# Tuning a nanobody against an NTF2 family protein

The target is a nuclear transport factor 2 family protein from Chloroflexota, and the sequence shown may be one domain of it. The binding site lies mainly on its β-strands, with a neighbouring helix at one side. All structures and binding outcomes here come from computation, not experiment.

Target: MDYLQQVNMVEDYLKSLNNFDLDQYLLLFTPDCVVNDPYGSAEFRGENGQRKFFTGMTETWHFFEMRTDSVYPGGNDRLAVRWSVSGTAKNAKTAEFSGISVFQFAGDKISRLDAYWHLGNMLAQIRE

Starting nanobody: EVQLVESGGGLVQAGGSLRLSCVASGILLFRRIVAWYRQPPGNERDWVATIGSSVTRQADSVKGRFTVSRDNAKNTLYLQMNSLEPEDTATYYCWDTKNNIWGQGTLVTVSS

Folding the sequences together gives this model.
Amino acid sequence: MDYLQQVNMVEDYLKSLNNFDLDQYLLLFTPDCVVNDPYGSAEFRGENGQRKFFTGMTETWHFFEMRTDSVYPGGNDRLAVRWSVSGTAKNAKTAEFSGISVFQFAGDKISRLDAYWHLGNMLAQIRE
Amino acid sequence: EVQLVESGGGLVQAGGSLRLSCVASGILLFRRIVAWYRQPPGNERDWVATIGSSVTRQADSVKGRFTVSRDNAKNTLYLQMNSLEPEDTATYYCWDTKNNIWGQGTLVTVSS
Repeated sequence: MDYLQQVNMVEDYLKSLNNFDLDQYLLLFTPDCVVNDPYGSAEFRGENGQRKFFTGMTETWHFFEMRTDSVYPGGNDRLAVRWSVSGTAKNAKTAEFSGISVFQFAGDKISRLDAYWHLGNMLAQIRE
Repeated sequence: EVQLVESGGGLVQAGGSLRLSCVASGILLFRRIVAWYRQPPGNERDWVATIGSSVTRQADSVKGRFTVSRDNAKNTLYLQMNSLEPEDTATYYCWDTKNNIWGQGTLVTVSS
């Protein structure tokens, strides 16, 4: 997968989250994909893991807008991405947060995603 | 001073359409996250739709029937409501998320 294809895959990932499109989201991953989001706190393995991650999204947010700030190539099989999110939670509280994710690819799919961001800072913005 | 003023509510028969407007003053709506909420009689406010800089979202109950949009030149947020149902009867509010400012609301009544 070349650099442009990797960037397009990341954009499809963002669109699937921004549109809350589970079917499109699931298509992006290898069957054994591991998502660490955030790394060290939450790990999601395989299709069941990706469904669980996506359920967390839909249970938290009415609105979620993730955007790419910067993209950095990582050889033939990975891409580092700096991103930002603006969100409105179901309790009508808002959050602004950012982070870095490293995407690894196998074939035409994401095989690993390690995301680095401050979960506690986000939770503090939407806490009652 | 930031103000949001909703208009376009009224009485409509089921299956009908209405377009609500929310005119902002004191802020520019350009690229802001702004939302429509509704409060049915005797109930809590429910989320309807949100528009951000490039993303729009609608609640499942109105998806395919309601469309949120923004006219930056008029500093106005719109809610186009099609295929209205009696369950859509509510006071509709616009909300500027950044300043946590709500409009006064406009009443929509859908008769069967």

Both chains are numbered sequentially, without an antibody numbering scheme. At the start, the nanobody's CDR2 residues S53, S54 and V55 hydrogen-bond to target E65. Its I33, T50, V55 and R57 gather around target F63, and framework W47 rests against target H62. In CDR3, W95 meets target T88 and A92, while T97 meets target T94.

Each candidate adds mutations to the working design, the best nanobody so far, and is compared with it.

1. What's the binding verdict on T50Y+G52F+S54Y? Unfavorable: predicted binding is far weaker, and the candidate cannot be placed reliably. In the working design, T50 lies against target F63, G52 skims F63 and E65, and S54 hydrogen-bonds to E65. Adding aromatic rings here may overcrowd CDR2, though no single mutation can be blamed.

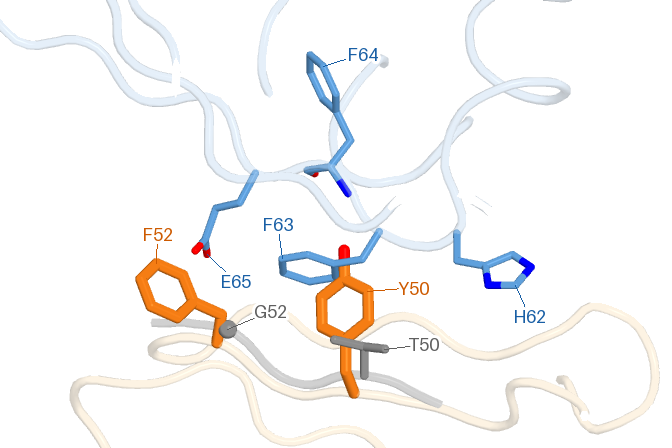
G52F and T50Y, overlaid on the earlier pose near target H62, F63, F64 and E65, with old side chains gray, new ones orange and target residues blue. In every panel, a dashed line is a polar contact in that particular model; the discussion ignores those that don't recur across predictions.

2. Is binding preserved, improved, or reduced following S53A+S54V+V55S? Improved, by prediction. All three positions keep their backbone hydrogen bonds to target E65. The side-chain bonds from 53 and 54 disappear, but S55 supplies one and V54 nestles against E65. Position 55 gives up its packing with target N18 and F63, and T97 loses target T94. A hydroxyl at 55 with a nonpolar neighbour may suit the glutamate better. This becomes the working design.

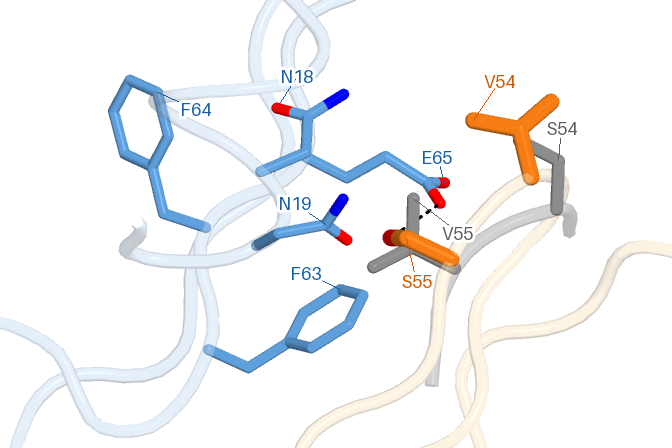
V55S and S54V beside target N18, F63 and E65.

3. Does I51P+V54W+S55A+W95Y make this a weaker binder? Yes, a much weaker one in the model, with no dependable pose. A55 lacks the hydroxyl that bonds to target E65, W54 is far bulkier than valine, and proline at 51 could distort the backbone leading into CDR2. Y95 also shrinks the ring that meets target T88, A92 and T94. Any of these could contribute.

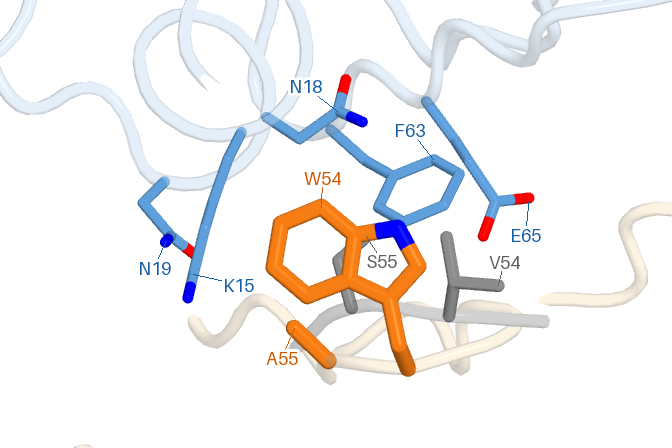
V54W and S55A near target K15, N18, F63 and E65.

4. Can I order A53I without worrying about losing binding? Yes, binding is predicted to improve. Like alanine, isoleucine makes the backbone hydrogen bond to target E65, but it also reaches target R67. Arginine's long hydrocarbon stem offers a surface for a nonpolar side chain, which probably explains the gain. I53 joins the working design.

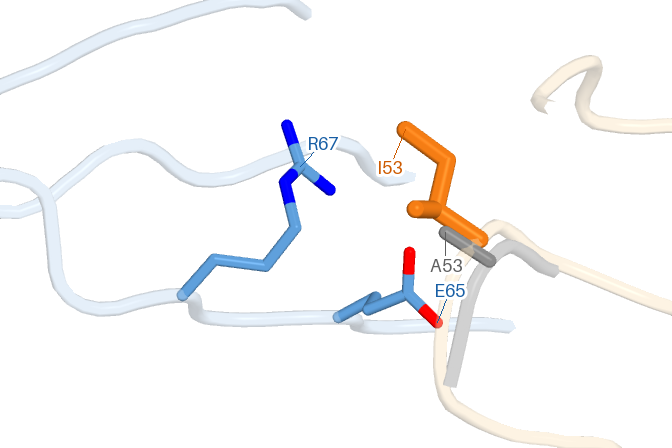
A53I beside target E65 and R67.

5. What's T56K+R57G+T97F+N99L likely to do to binding? Enhance it, the model says. T97 reaches only target T94, whereas F97 spreads across S86, G87, T94 and E96. Glycine's missing side chain at target position 87 plausibly leaves room for a flat ring. G57 surrenders arginine's packing with target F20 and F63, K56 only brushes the target, L99 makes no lasting contact, and W95 loses target T88. The ring is the likeliest contributor, but this candidate does not isolate it. All four mutations are carried forward.

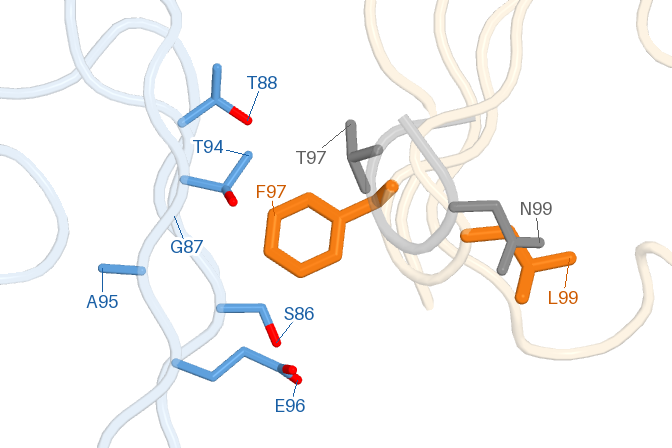
T97F and N99L, with target S86, G87, T94 and E96.

6. What's the verdict on G52N+I53Y+V54D+F97L? Unfavorable: computed binding falls sharply, and no trustworthy pose emerges. I53 and V54 both lean on target R67 in the working design. D54 might pair with that arginine, but it would also bring a negative charge near target E65. With G52 enlarged and the ring at 97 removed too, the causes cannot be separated.

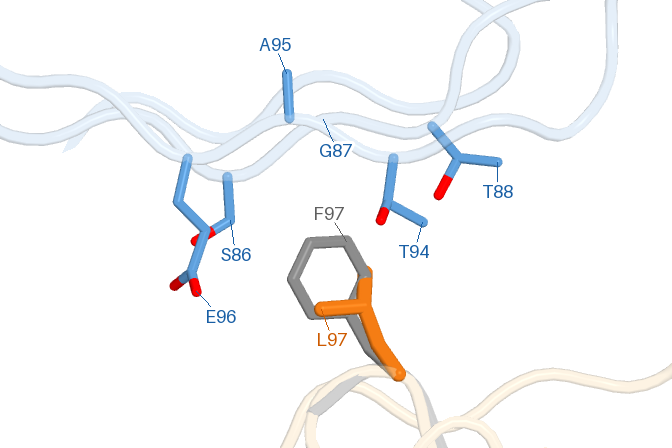
F97L, overlaid on the earlier pose near target S86, G87, T94 and E96.

7. Is binding preserved, improved, or reduced with F97L alone? Greatly reduced, according to the prediction. Leucine still touches target T94 and E96 but loses S86 and G87. This single mutation shows how much position 97 matters. Being hydrophobic is apparently not enough, and phenylalanine's broad, flat shape seems to fit this strand surface better.

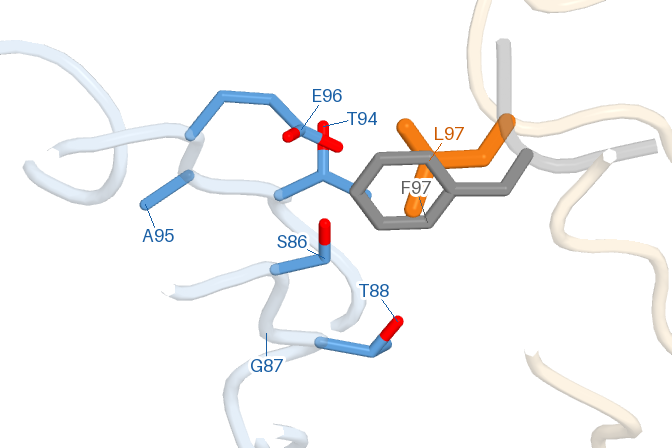
F97L beside target S86, G87, T94 and E96.

8. Might I33K+V54Q+S55T+W95F weaken binding? Yes, severely in the model, which finds no convincing placement. K33 puts a charge where isoleucine meets target F63, a likely poor match for an aromatic ring. Q54 and T55 alter the pair that holds target E65, and F95 reduces the side chain next to target T94. Their individual effects remain unknown.

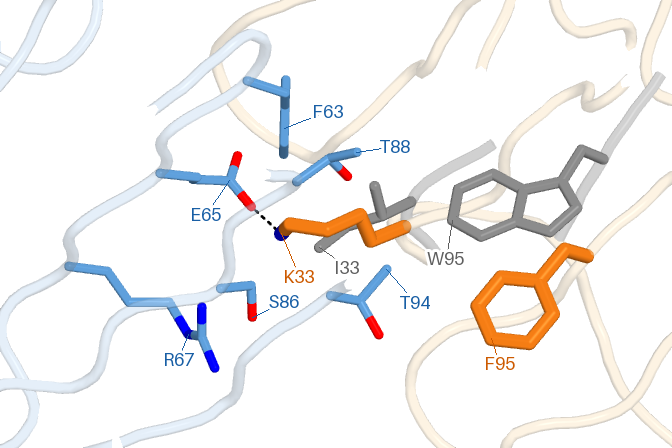
I33K and W95F near target F63, S86, T88 and T94.

9. Can I order I53V+G57S+W95H+F97P without risking binding? No, a large drop is expected. V53 keeps its backbone bond to target E65 but falls short of R67. H95 loses hold of the target, and P97 retains only target T94. S57 gains a hydrogen bond to the backbone of target H62, and I33 picks up target S86, but these apparently cannot offset the lost packing.

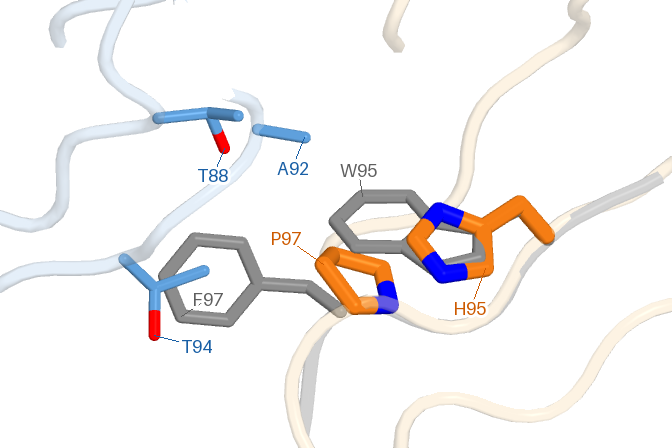
F97P and W95H near target T88, A92 and T94, with the old binder overlaid on the new pose.

10. What's G52W+I53G+F97K likely to do? Diminish predicted binding greatly, leaving the pose uncertain. W52 adds great bulk close to target F63 and E65, G53 removes the side chain that reaches target R67, and K97 trades the ring for a flexible, charged chain. Lysine could in principle pair with target E96, but nothing here supports that.

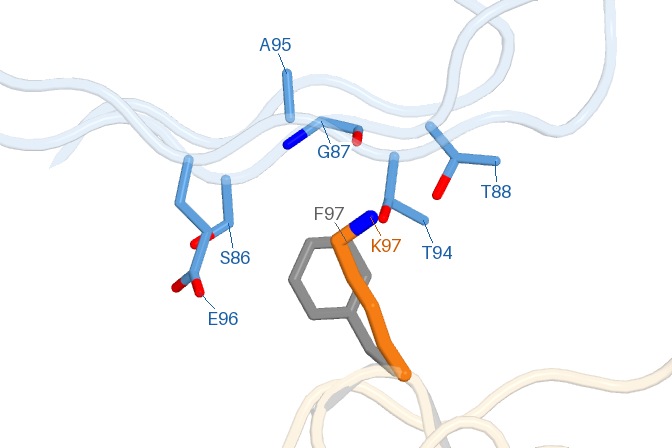
F97K, overlaid on the earlier pose near target S86, G87, T94 and E96.

11. What's the binding verdict on V54K+S55Y+F97H? Unfavorable: far weaker in the prediction. K54 keeps its backbone bond to target E65 but loses valine's packing and forms no salt bridge. Y55 reaches target K15, N18 and N19 while giving up serine's side-chain bond to E65. H97 hydrogen-bonds to target T94 but leaves S86, G87 and E96. The new contacts seem a poor exchange for the old.

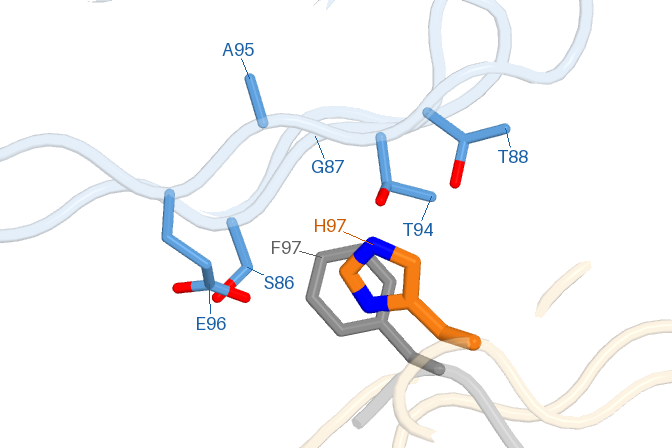
F97H beside target S86, G87, T94 and E96.

12. Is binding preserved, improved, or reduced following I53L+G57L+F97Y? Reduced, by a wide computed margin. L53 keeps isoleucine's contacts, and L57 adds packing with target N19 and F20. Y97 loses target G87 but hydrogen-bonds to target E96 and the backbone of A95. The contacts do not readily explain so large a fall.

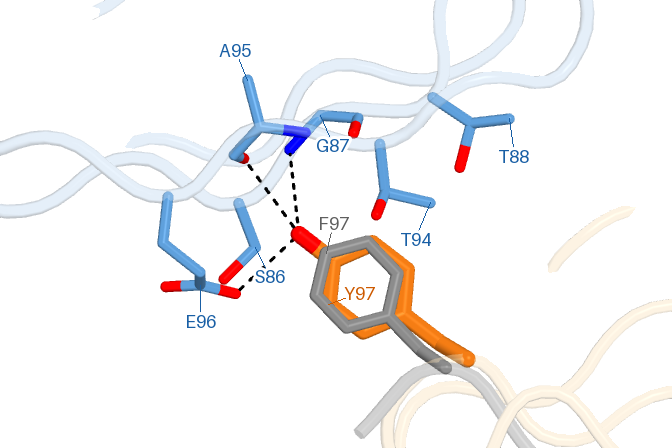
F97Y beside target S86, G87, A95 and E96.

13. Would T50S+G52L+S55N make a weaker binder? Yes, a far weaker one by prediction, and its position on the target is unresolved. S50 drops a methyl group beside target F63, L52 adds bulk near F63 and E65, and N55 replaces the hydroxyl bonded to E65 with a larger amide. Crowding is plausible, but the mutations cannot be judged separately.

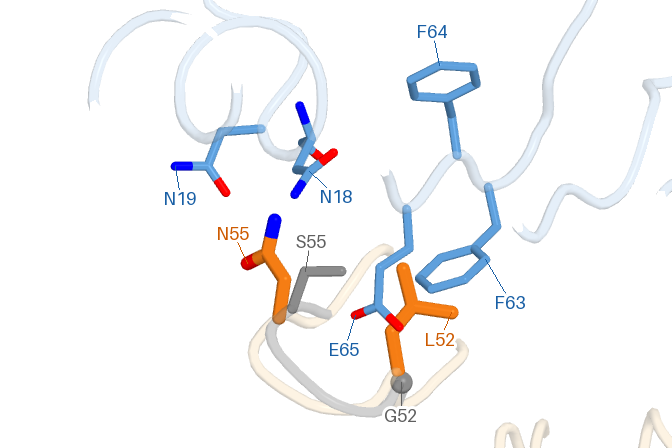
S55N and G52L, overlaid on the earlier pose near target N18, F63 and E65.

14. Can I order R31G+S55T+K56T+N100D without worrying about binding? No, it is expected to drop steeply. T55 loses the side-chain hydrogen bond to target E65 despite having a hydroxyl, and instead sits against target N18, F63 and E65, much as the original valine does. T56 loses lysine's faint contacts. Positions 31 and 100 have no stable contact before or after, so position 55 is the clearest suspect, although indirect effects are possible.

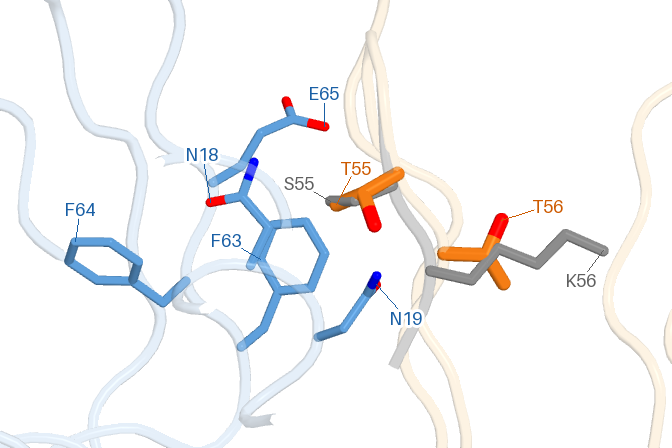
S55T and K56T near target N18, F63 and E65.

15. What's I53L+G57Q+F97Y likely to do to binding? Diminish it substantially, the model says. L53 again keeps its contacts, and Q57 meets target F63 and hydrogen-bonds to the backbone of target N18. Y97 bonds to target A95 and E96 but loses both S86 and G87. As in candidate 12, the ring's departure from G87 may matter, though I53L and a larger residue at 57 are also common to both.

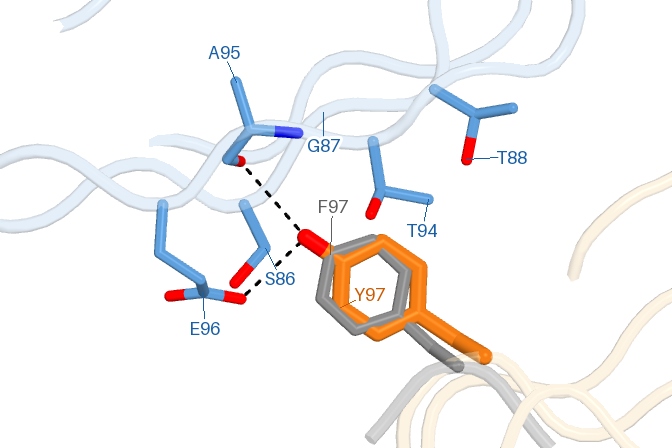
F97Y with target S86, G87, T94, A95 and E96.

16. What's the verdict on G52L alone? Unfavorable: predicted binding is much weaker, with no reliable pose. Glycine only grazes target F63 and E65, yet this one replacement is enough to upset the modelled complex. CDR2 probably needs either the space or the backbone flexibility that glycine provides, which also fits the results with F, N and W at this position.

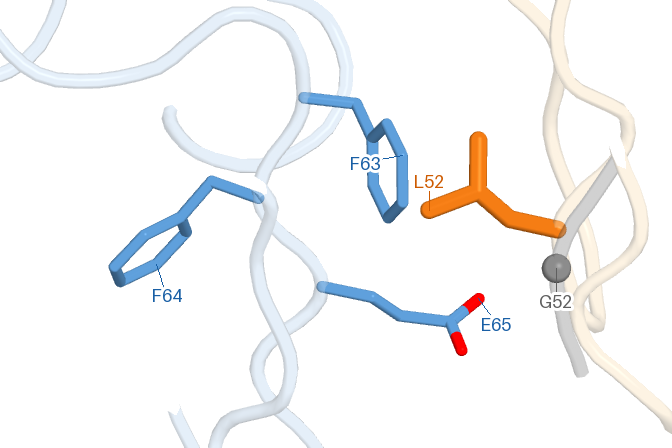
G52L beside target F63, F64 and E65.

The best design overall is candidate 5, which carries S53I+S54V+V55S+T56K+R57G+T97F+N99L relative to the start. It is predicted to bind far better than the starting nanobody, and its interface is modelled with confidence.

Final nanobody: EVQLVESGGGLVQAGGSLRLSCVASGILLFRRIVAWYRQPPGNERDWVATIGIVSKGQADSVKGRFTVSRDNAKNTLYLQMNSLEPEDTATYYCWDFKLNIWGQGTLVTVSS

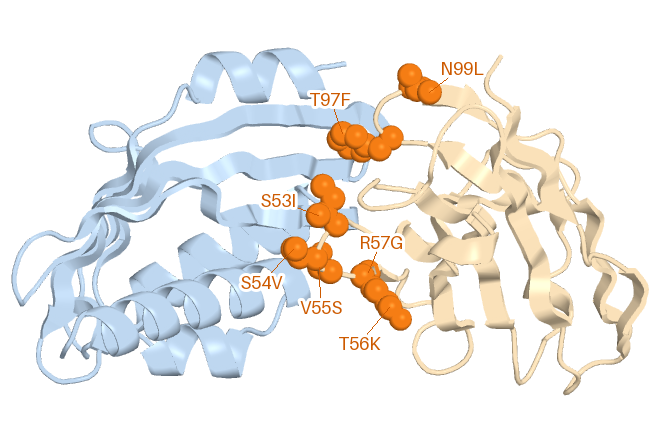
The whole final complex, with the target pale blue, the binder pale orange and side chains that differ from the start as orange spheres.

What does this target want from a binder? The predictions favor a CDR2 whose backbone at 53 to 55 hydrogen-bonds to target E65, with a small serine at 55 adding a side-chain bond. They favor branched, nonpolar I53 and V54 against target R67, and glycine at 52. In CDR3, they favor phenylalanine at 97, covering target S86, G87, T94 and E96. Binder I33 and T50 at target F63, W47 at target H62 and W95 at target T94 complete the interface, though none is tested alone.

The clearest predicted penalties come from putting leucine at 52 or 97. Other replacements for G52, S55 or F97 also fare badly, although always alongside further mutations. The predictions argue against crowding CDR2, and against trading the ring's fit at 97 for extra hydrogen bonds.